Scientist: A binder here must cover greasy helical surfaces while accommodating the charged side chains around them. The target is an ImmA/IrrE family metallo-endopeptidase from Microbacterium resistens.

Target sequence: MLTHLISVAEDLGLSVVWRKRAKRGGFHEGSRTIRLNPDQSDRVTISVLTHEIAHAVFGDTYTPYGPARAKQERRADEWAALYLITPERYAAAEERRGVHAAALAFELGVTIELVEGFQRLLQRHGDVTYVSARMGAGQWRHRSGVA

Starting minibinder: SEEELEEILEFIEELLRAVKKLKKEADEDDEDMIDLLKILMSFLKFMKFLFKKAKKNGEDPEFLEEEKSQLKFVEIFIRRVAKKIKEKKKKKKR

The predicted pose of the binder on its target:
């Protein structure tokens, strides 16, 4: 997965560099560079890299305004969650671990932020039945069969 | 196979057309819906890029097996969003 994501970033014209910093990662639009902290697990690294790719895909630039920045971060987490979390794996993880984001993050091999992003996407249907993997999975399977 | 990649690309184009239609129908004041449609549009364009590259390089779609599953999920999101927009339009006609 990590090698694949680095290749994807490079195909988008992004550079990936490894730097030990306080933050887990970052994206600098001007230089089109993703920075990753080398002292973190694959789970964190994959999640952060995908999150930073999302910033590049949206064309996000730094903003000092807190609400605007929070929106960029929330959107990047939601996009990355769509990329990394399959509905089948999420349903299985919910069945095994319940709905607590930390337990799901461990089971799914992603960060808590991406699990929370995935859960926010599910809730936006106005049909927030995704406290149960069976209810969610059954609903989308039925609808995916309609052309 | 190249045939499978072509089918996936056609499916992505169908989903892109659906999202574009929903963007025209959505209430412009519904910021949450507009943001969701932007996320879906961005994701589908990115998926199109990945599958186009795989086709150009003669790669097997198994390298993008996870991405194929995500397209099915995005289809579900699009259908649910379409239902929600249609219901909002019915309420505004009253």
């Amino acid at each position: 997965m990590l090698t694949h994501l680095i290749s994807v970033a490079e195909d988008l014209g992004l550079s990936v560099v490894w730097r030990k910093r306080a933050k887990r990662g970052g994206f600098h639009e001007g230089s089109r560079t993703i920075r990753l902290n080398p002292d973190q697990s694959d789970r964190v690294t994959i999640s952060v890299l995908t999150h930073e790719i999302a910033h590049a895909v949206f064309g996000d630039t730094y903003t000092p305004y807190g609400p605007a920045r929070a929106k960029q971060e929330r959107r990047a987490d939601e996009w990355a969650a769509l990329y990394l979390i399959t509905p089948e794996r999420y349903a299985a993880a919910e069945e095994r671990r319940g709905v607590h984001a930390a337990a799901l993050a461990f089971e799914l091999g992603v960060t808590i932020e991406l699990v929370e992003g995935f859960q926010r996407l599910l809730q936006r249907h106005g049909d927030v039945t995704y406290v149960s993997a069976r209810m969610g999975a059954g609903q989308w399977r039925h609808r995916s069969g309609v052309a | 196979s190249e045939e499978e990649l072509e089918e996936i690309l056609e499916f992505i184009e169908e989903l892109l057309r659906a999202v574009k239609k929903l963007k025209k129908e959505a209430d412009e004041d519904d910021e949450d819906m507009i943001d969701l449609l932007k996320i879906l549009m961005s994701f589908l364009k990115f998926m199109k890029f990945l599958f186009k590259k795989a086709k150009k390089n003669g790669e097997d779609p198994e390298f993008l097996e996870e991405e194929k599953s995500q397209l099915k999920f995005v289809e579900i999101f699009i259908r649910r969003v379409a239902k929600k927009i249609k219901e909002k339009k019915k309420k505004k006609k009253r």

Colleague: The binder meets that surface with its second and third helices. Every structure, and every gain or loss in binding, is a computational estimate rather than a measurement. Each variant is compared with its parent, the best binder so far.

Scientist: Take F77L with K83Y. Binder Phe77 rests against target Leu82, Leu121 and His125, while Lys83 has no lasting partner. How does the variant's predicted affinity compare with the start?

Colleague: It outperforms the start and becomes the parent. Leu77 keeps only target His125, the binder's new Tyr83 grazes target Val146, and binder Lys38 approaches the like-charged target Arg75. These contacts don't explain the gain.

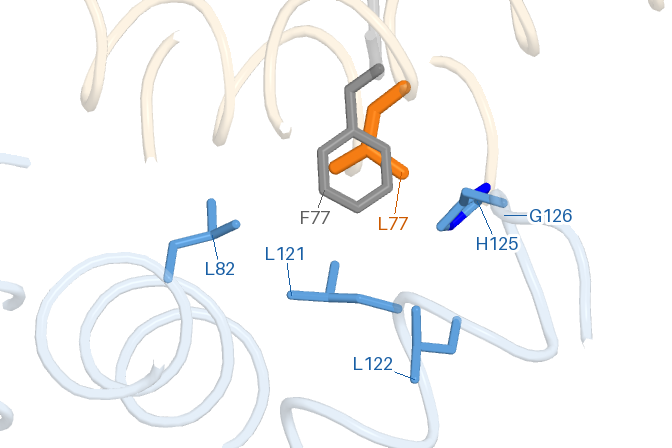
F77L near target Leu82, Leu121 and His125, with the old side chain gray, the new one orange and target residues blue. Dashes in these pictures mark polar contacts in a single prediction; some don't hold up in repeat predictions, and the text doesn't count them.

Scientist: Binder Glu67 hydrogen-bonds to target Tyr83, Phe73 nestles among target Leu82, Pro87, Phe118 and Leu122, and Ile76 meets target Trp140. Following E67P, F73A and I76V, how does modelled binding compare?

Colleague: It is predicted to bind worse. Pro67 and Val76 make no lasting contact, and Ala73 touches only target Pro87 and Trp140. Lost packing probably contributes, though proline may also disturb the helix.

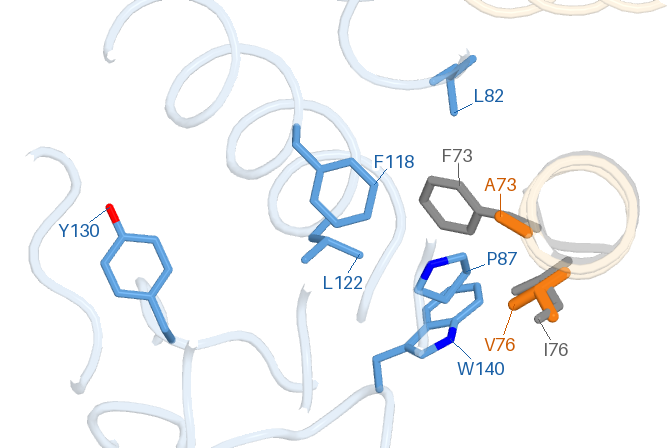
F73A and I76V near target Leu82, Pro87, Phe118 and Trp140.

Scientist: Binder Lys53 forms a salt bridge with target Asp11, and binder Tyr83 brushes target Val146. With K53Y and Y83W, would the modelled grip be firmer?

Colleague: No, far less firm. Tyr53 still lies against Asp11 but cannot pair with its charge, and Trp83 finds no partner. Losing the salt bridge is a plausible cause.

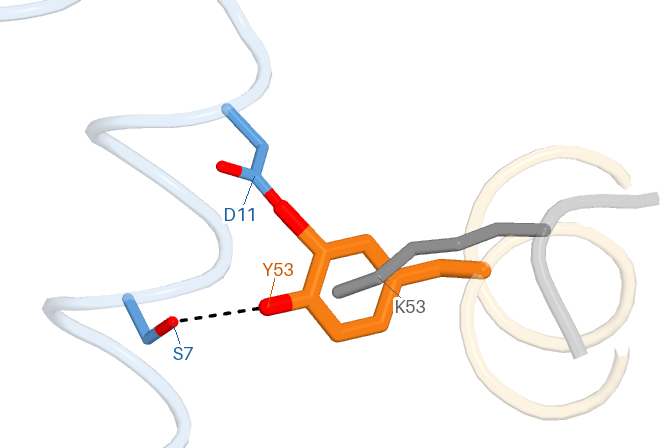
K53Y beside target Ser7 and Asp11.

Scientist: How does the I39V, R79D, R80L variant compare in predicted affinity? Binder Ile39 fits among target Phe58, Arg75, Glu78 and Trp79, Arg79 has no steady contact, and Arg80 lies on target His125, near Arg143.

Colleague: It falls short of the parent. Val39 keeps the same neighbours, Leu80 retains His125, and Asp79 skims target Arg143 and Ala147. Valine may fill the space less well, but contacts also vanish elsewhere, including binder Glu67's hydrogen bond.

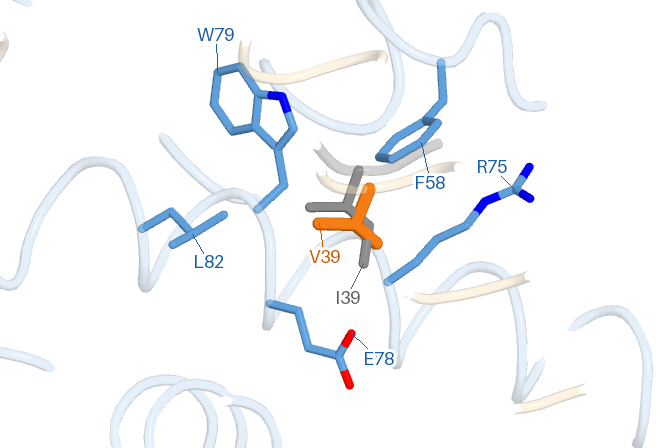
I39V among target Phe58, Arg75, Glu78 and Trp79.

Scientist: Following L36T, F46M and F49K, how does computed binding change? Binder Leu36 touches target His125, Phe46 covers target Val8, Leu12, Trp79 and Tyr83, and Phe49 lies across target Asp11 and Leu12.

Colleague: Predicted binding is worse. Thr36 keeps His125, but Met46 loses Val8 and Leu12, and Lys49 scarcely reaches Leu12. Uncovering this hydrophobic patch of the target likely carries a cost.

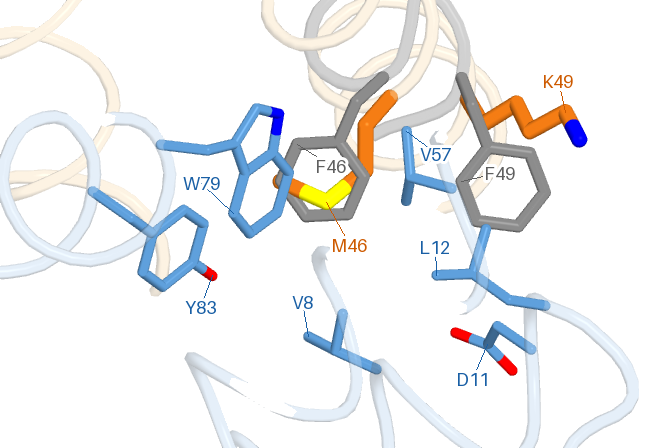
F46M and F49K near target Val8, Asp11, Leu12 and Trp79.

Scientist: Would I39E, I76V and Y83I be expected to tighten the hold? Binder Ile39 sits by target Glu78 and Trp79, Ile76 meets target Trp140, and binder Tyr83 grazes target Val146.

Colleague: No, the predicted hold is much weaker. Glu39 gains a salt bridge to target Arg124, but loses Trp79 and brings its negative charge close to Glu78. Val76 and Ile83 lack steady contacts. A carboxylate probably suits this partly greasy niche poorly.

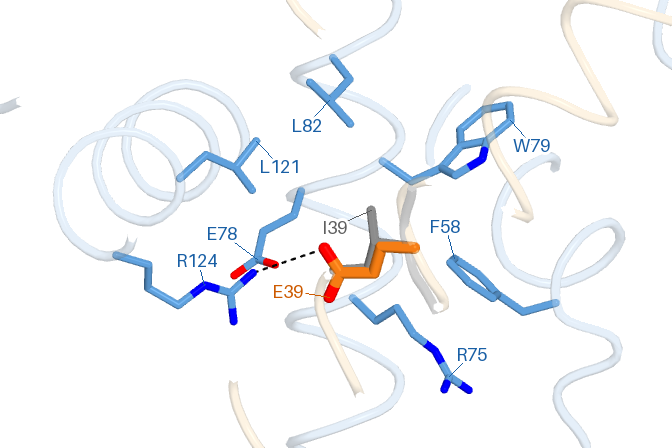
I39E near target Phe58, Glu78, Trp79 and Arg124.

Scientist: Binder Leu50 contacts target Val8, and Lys53 pairs with target Asp11. Where does the L50Y, K53N variant stand in predicted affinity?

Colleague: Far below the parent. Tyr50 meets target His4 instead of Val8, and Asn53 offers Asp11 a neutral hydrogen bond. Binder Phe63 also loses target His4. Both the extra bulk and the missing charge could matter.

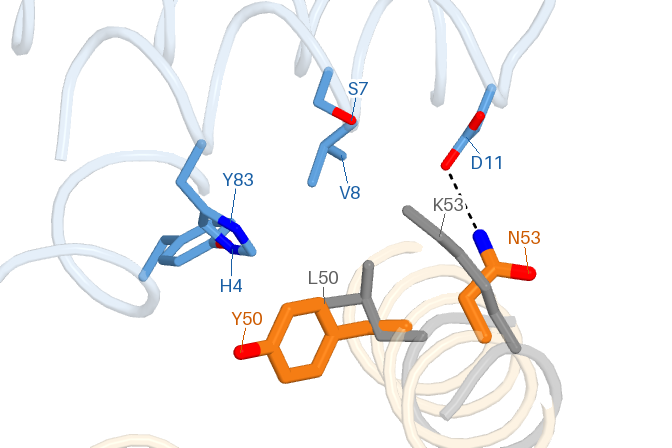
L50Y and K53N near target His4, Val8 and Asp11.

Scientist: Binder Ile39 occupies its niche by target Phe58 and Trp79. Ser69 touches target Thr86 and hydrogen-bonds to Glu88, Arg80 meets target His125, and Lys84 bonds to the backbone of target Arg124. Following I39Y, S69A, R80F and K84Q, how does the binder fare?

Colleague: It is predicted to bind far worse and cannot be placed reliably, so its contacts are unknown. Tyrosine may overcrowd the niche, but any of these substitutions could contribute.

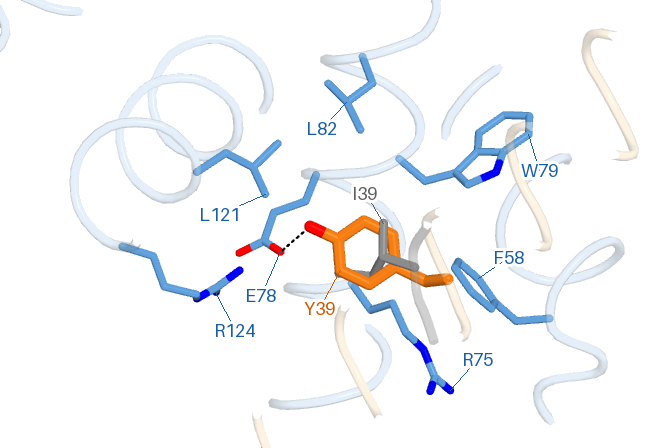
I39Y with target Phe58, Arg75, Glu78 and Trp79.

Scientist: Binder Asp32 leans on target Arg124, and Phe73 fills the target pocket of Leu82, Pro87, Phe118 and Leu122. With D32S and F73Y, would the modelled binder hold more firmly?

Colleague: No, much less firmly, and its pose shifts. Ser32 hardly reaches Arg124, while Tyr73 trades target Leu122 for Met135. The hydrophobic pocket may not accommodate an added hydroxyl.

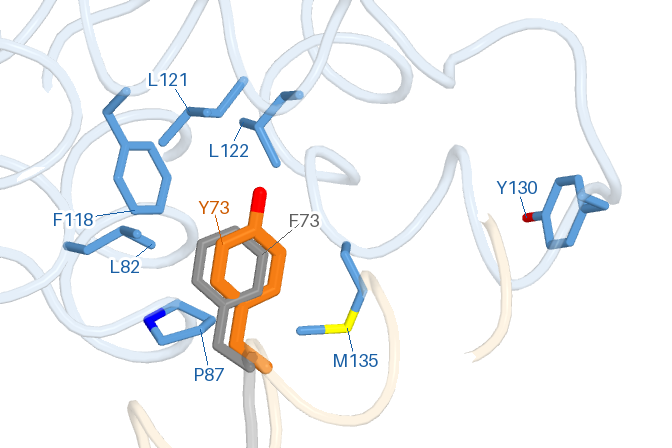
F73Y among target Leu82, Pro87, Phe118, Leu122 and Met135.

Scientist: F73V and R79Q replace that same pocket residue and a binder arginine with no steady partner. How does predicted affinity compare?

Colleague: It falls far short, with no dependable pose from which to read contacts. Valine is short and poorly suited to helices, so it may fail to replace the ring's packing.

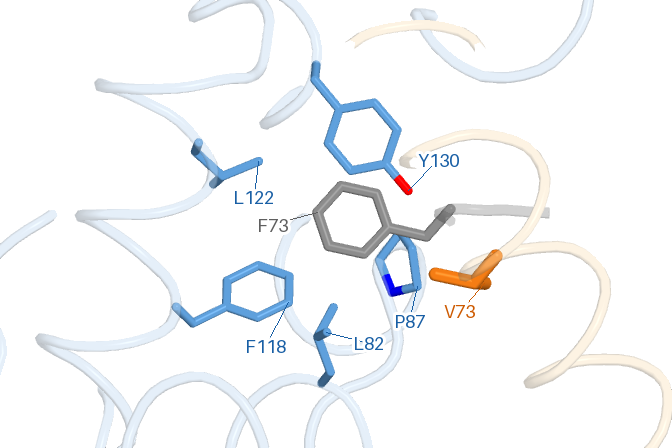
F73V laid onto the parent's pose, with target Leu82, Pro87, Phe118 and Leu122.

Scientist: Binder Leu50 touches target Val8. Gln70 lies against target Tyr83 and Thr86 and hydrogen-bonds to the backbone of Leu82 and Tyr83. Following L50Y and Q70L, what happens to computed binding?

Colleague: It is far worse. Tyr50 again moves to target His4. Leu70 keeps the packing, but its side chain cannot make those hydrogen bonds, which may leave target backbone groups covered yet unsatisfied. Either substitution could be responsible.

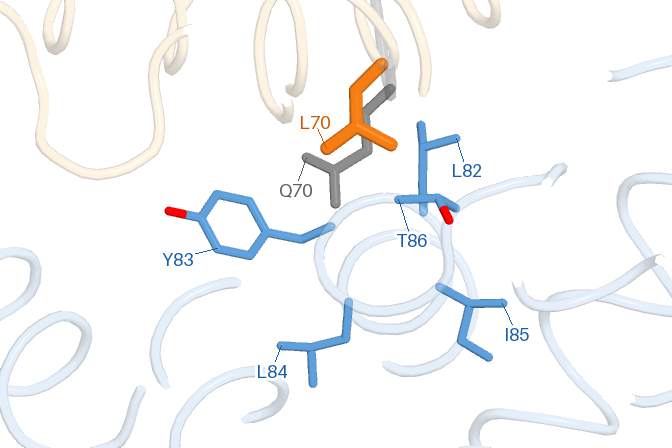
Q70L beside target Leu82, Tyr83 and Thr86.

Scientist: Would D35E, S42Y, K84E and K91A give a firmer predicted hold? Binder Asp35 pairs with target Lys71, and Ser42 touches target Phe58 and hydrogen-bonds to Trp79. Lys84 bonds to target Arg124's backbone, while Lys91 has no regular contact.

Colleague: Yes, the predicted hold is firmer, and this variant becomes the parent. Glu35 forms salt bridges with both target Lys71 and Arg75. Tyr42 gives up the hydrogen bond but covers target Val57 and Phe58. Glu84 only brushes Arg124, and Ala91 stays clear. The longer acid and broader aromatic surface may both help, though neither is tested alone.

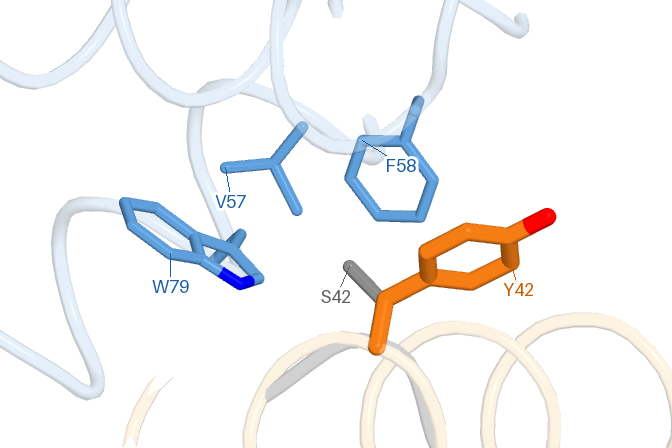
S42Y beside target Val57, Phe58 and Trp79.

Scientist: In this parent, Glu35 bridges target Lys71 and Arg75, Leu40 grazes target Leu82, and Phe73 fills its pocket. How does the E35G, L40F, F73L variant compare in expected affinity?

Colleague: It trails the parent by a wide margin, and its placement is too uncertain to assign contacts. Glycine removes the charge and may loosen the helix, Phe40 may crowd its neighbours, and leucine may fit the pocket poorly.

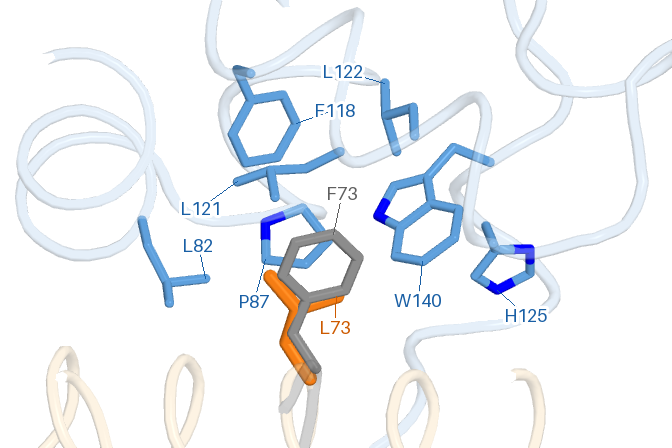
F73L laid onto the parent's pose, with target Leu82, Pro87, Phe118 and Leu122.

Scientist: Following E35I, L36Q, E66L and R80Y, how does modelled binding compare? Binder Glu35 has those salt bridges, Leu36 now rests on target Arg124, Glu66 skims target Thr86 and Arg89, and Arg80 meets target His125.

Colleague: It is predicted to bind far worse. Gln36 adds a hydrogen bond to His125, Tyr80 adds packing against target Arg143, and Leu66 makes only glancing contacts. Ile35 loses touch with the target, and the missing salt bridges may outweigh those additions.

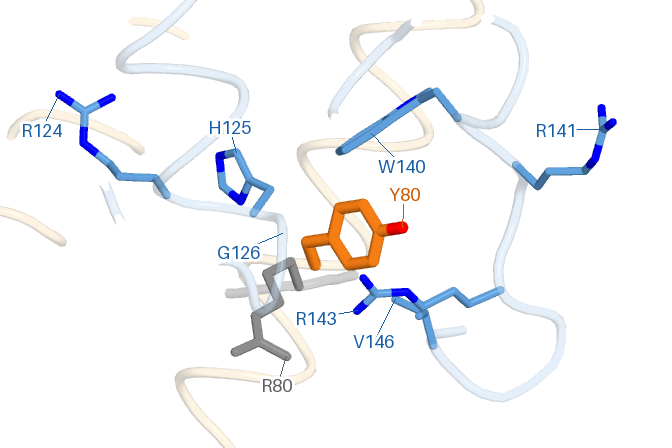
R80Y near target His125 and Arg143.

Scientist: With K20R, L22N, I39V and F49A, would the predicted grip improve? Binder Lys20 and Leu22, in the first helix, have no steady target contact. Ile39 fills its niche, and Phe49 covers target Asp11 and Leu12.

Colleague: No, it weakens greatly. Val39 keeps its neighbours, but Ala49 loses contact, binder Leu50 leaves target Val8, and Glu35 loses its salt bridge to target Lys71. Arg20 and Asn22 stay off the interface. Removing the ring plausibly hurts, though Asn22 could also unsettle the binder's fold.

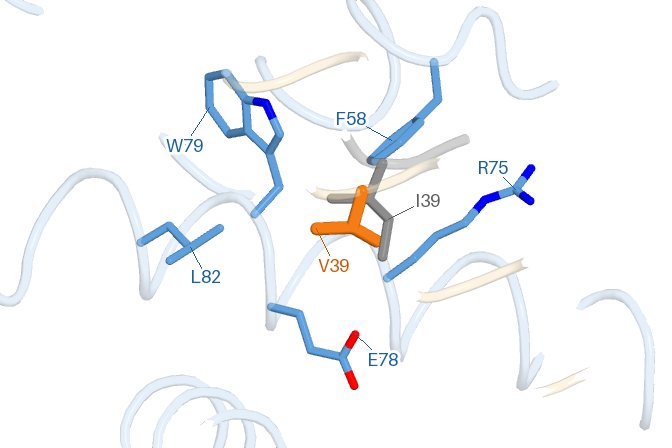
I39V with target Phe58, Arg75, Glu78 and Trp79.

Scientist: How does the L36H, F46V, F63Y variant compare in predicted affinity? Binder Leu36 touches target Arg124, Phe46 spans target Val8, Leu12, Trp79 and Tyr83, and Phe63, in a loop, currently has no stable partner.

Colleague: It outperforms the parent and is kept. His36 retains Arg124, and the smaller Val46 contacts target Val57 and Trp79. Tyr63 settles against target Met1 and His4 and hydrogen-bonds to the Met1 backbone. That loop anchor may offset the reduced coverage at binder position 46, but the effects cannot be separated.

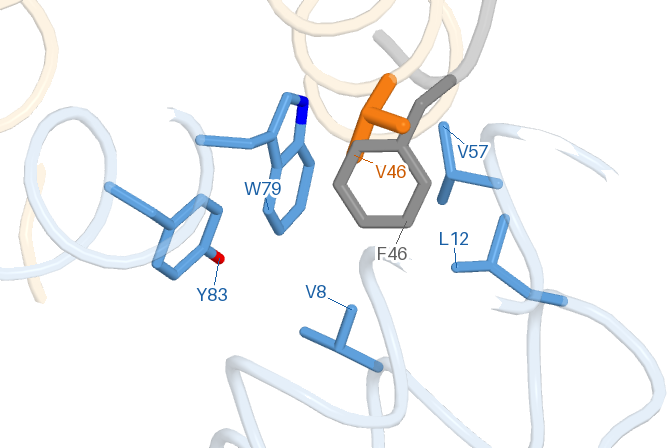
F46V near target Val8, Leu12, Val57, Trp79 and Tyr83.

Scientist: Which design is best overall?

Colleague: That one, carrying F77L, K83Y, D35E, S42Y, K84E, K91A, L36H, F46V and F63Y. It is predicted to bind far better than the start, with a confidently modelled interface.

Final sequence: SEEELEEILEFIEELLRAVKKLKKEADEDDEDMIEHLKILMYFLKVMKFLFKKAKKNGEDPEYLEEEKSQLKFVEILIRRVAYEIKEKKKAKKR

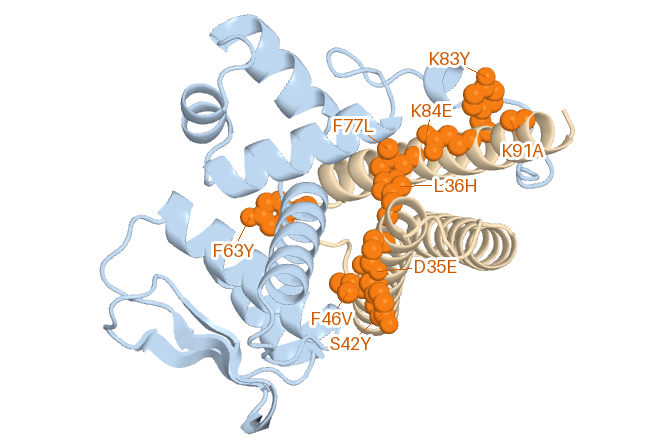
The final complex, with the target pale blue, the binder pale orange and side chains that differ from the start as orange spheres.

Scientist: What does this target want from a binder?

Colleague: Substitutions always come in groups here, so the preferences are inferred. The predictions favor a hydrophobic centre: binder Phe73 in the target pocket of Leu82, Pro87, Phe118 and Leu122, Ile39 by target Phe58 and Trp79, and Phe49 and Leu50 over target Leu12 and Val8. Binder position 42 accepts tyrosine, while 46 need not be aromatic.

Around that centre, they favor matched polar partners: an acid at binder position 35 for target Lys71 and Arg75, lysine at 53 for target Asp11, and binder Gln70 and Tyr63 for hydrogen bonds to the target backbone. They disfavor variants that remove those salt bridges or the bonds from Gln70, strip the ring from Phe49, put tyrosine at 50, or replace Ile39 or Phe73, even with close chemical relatives.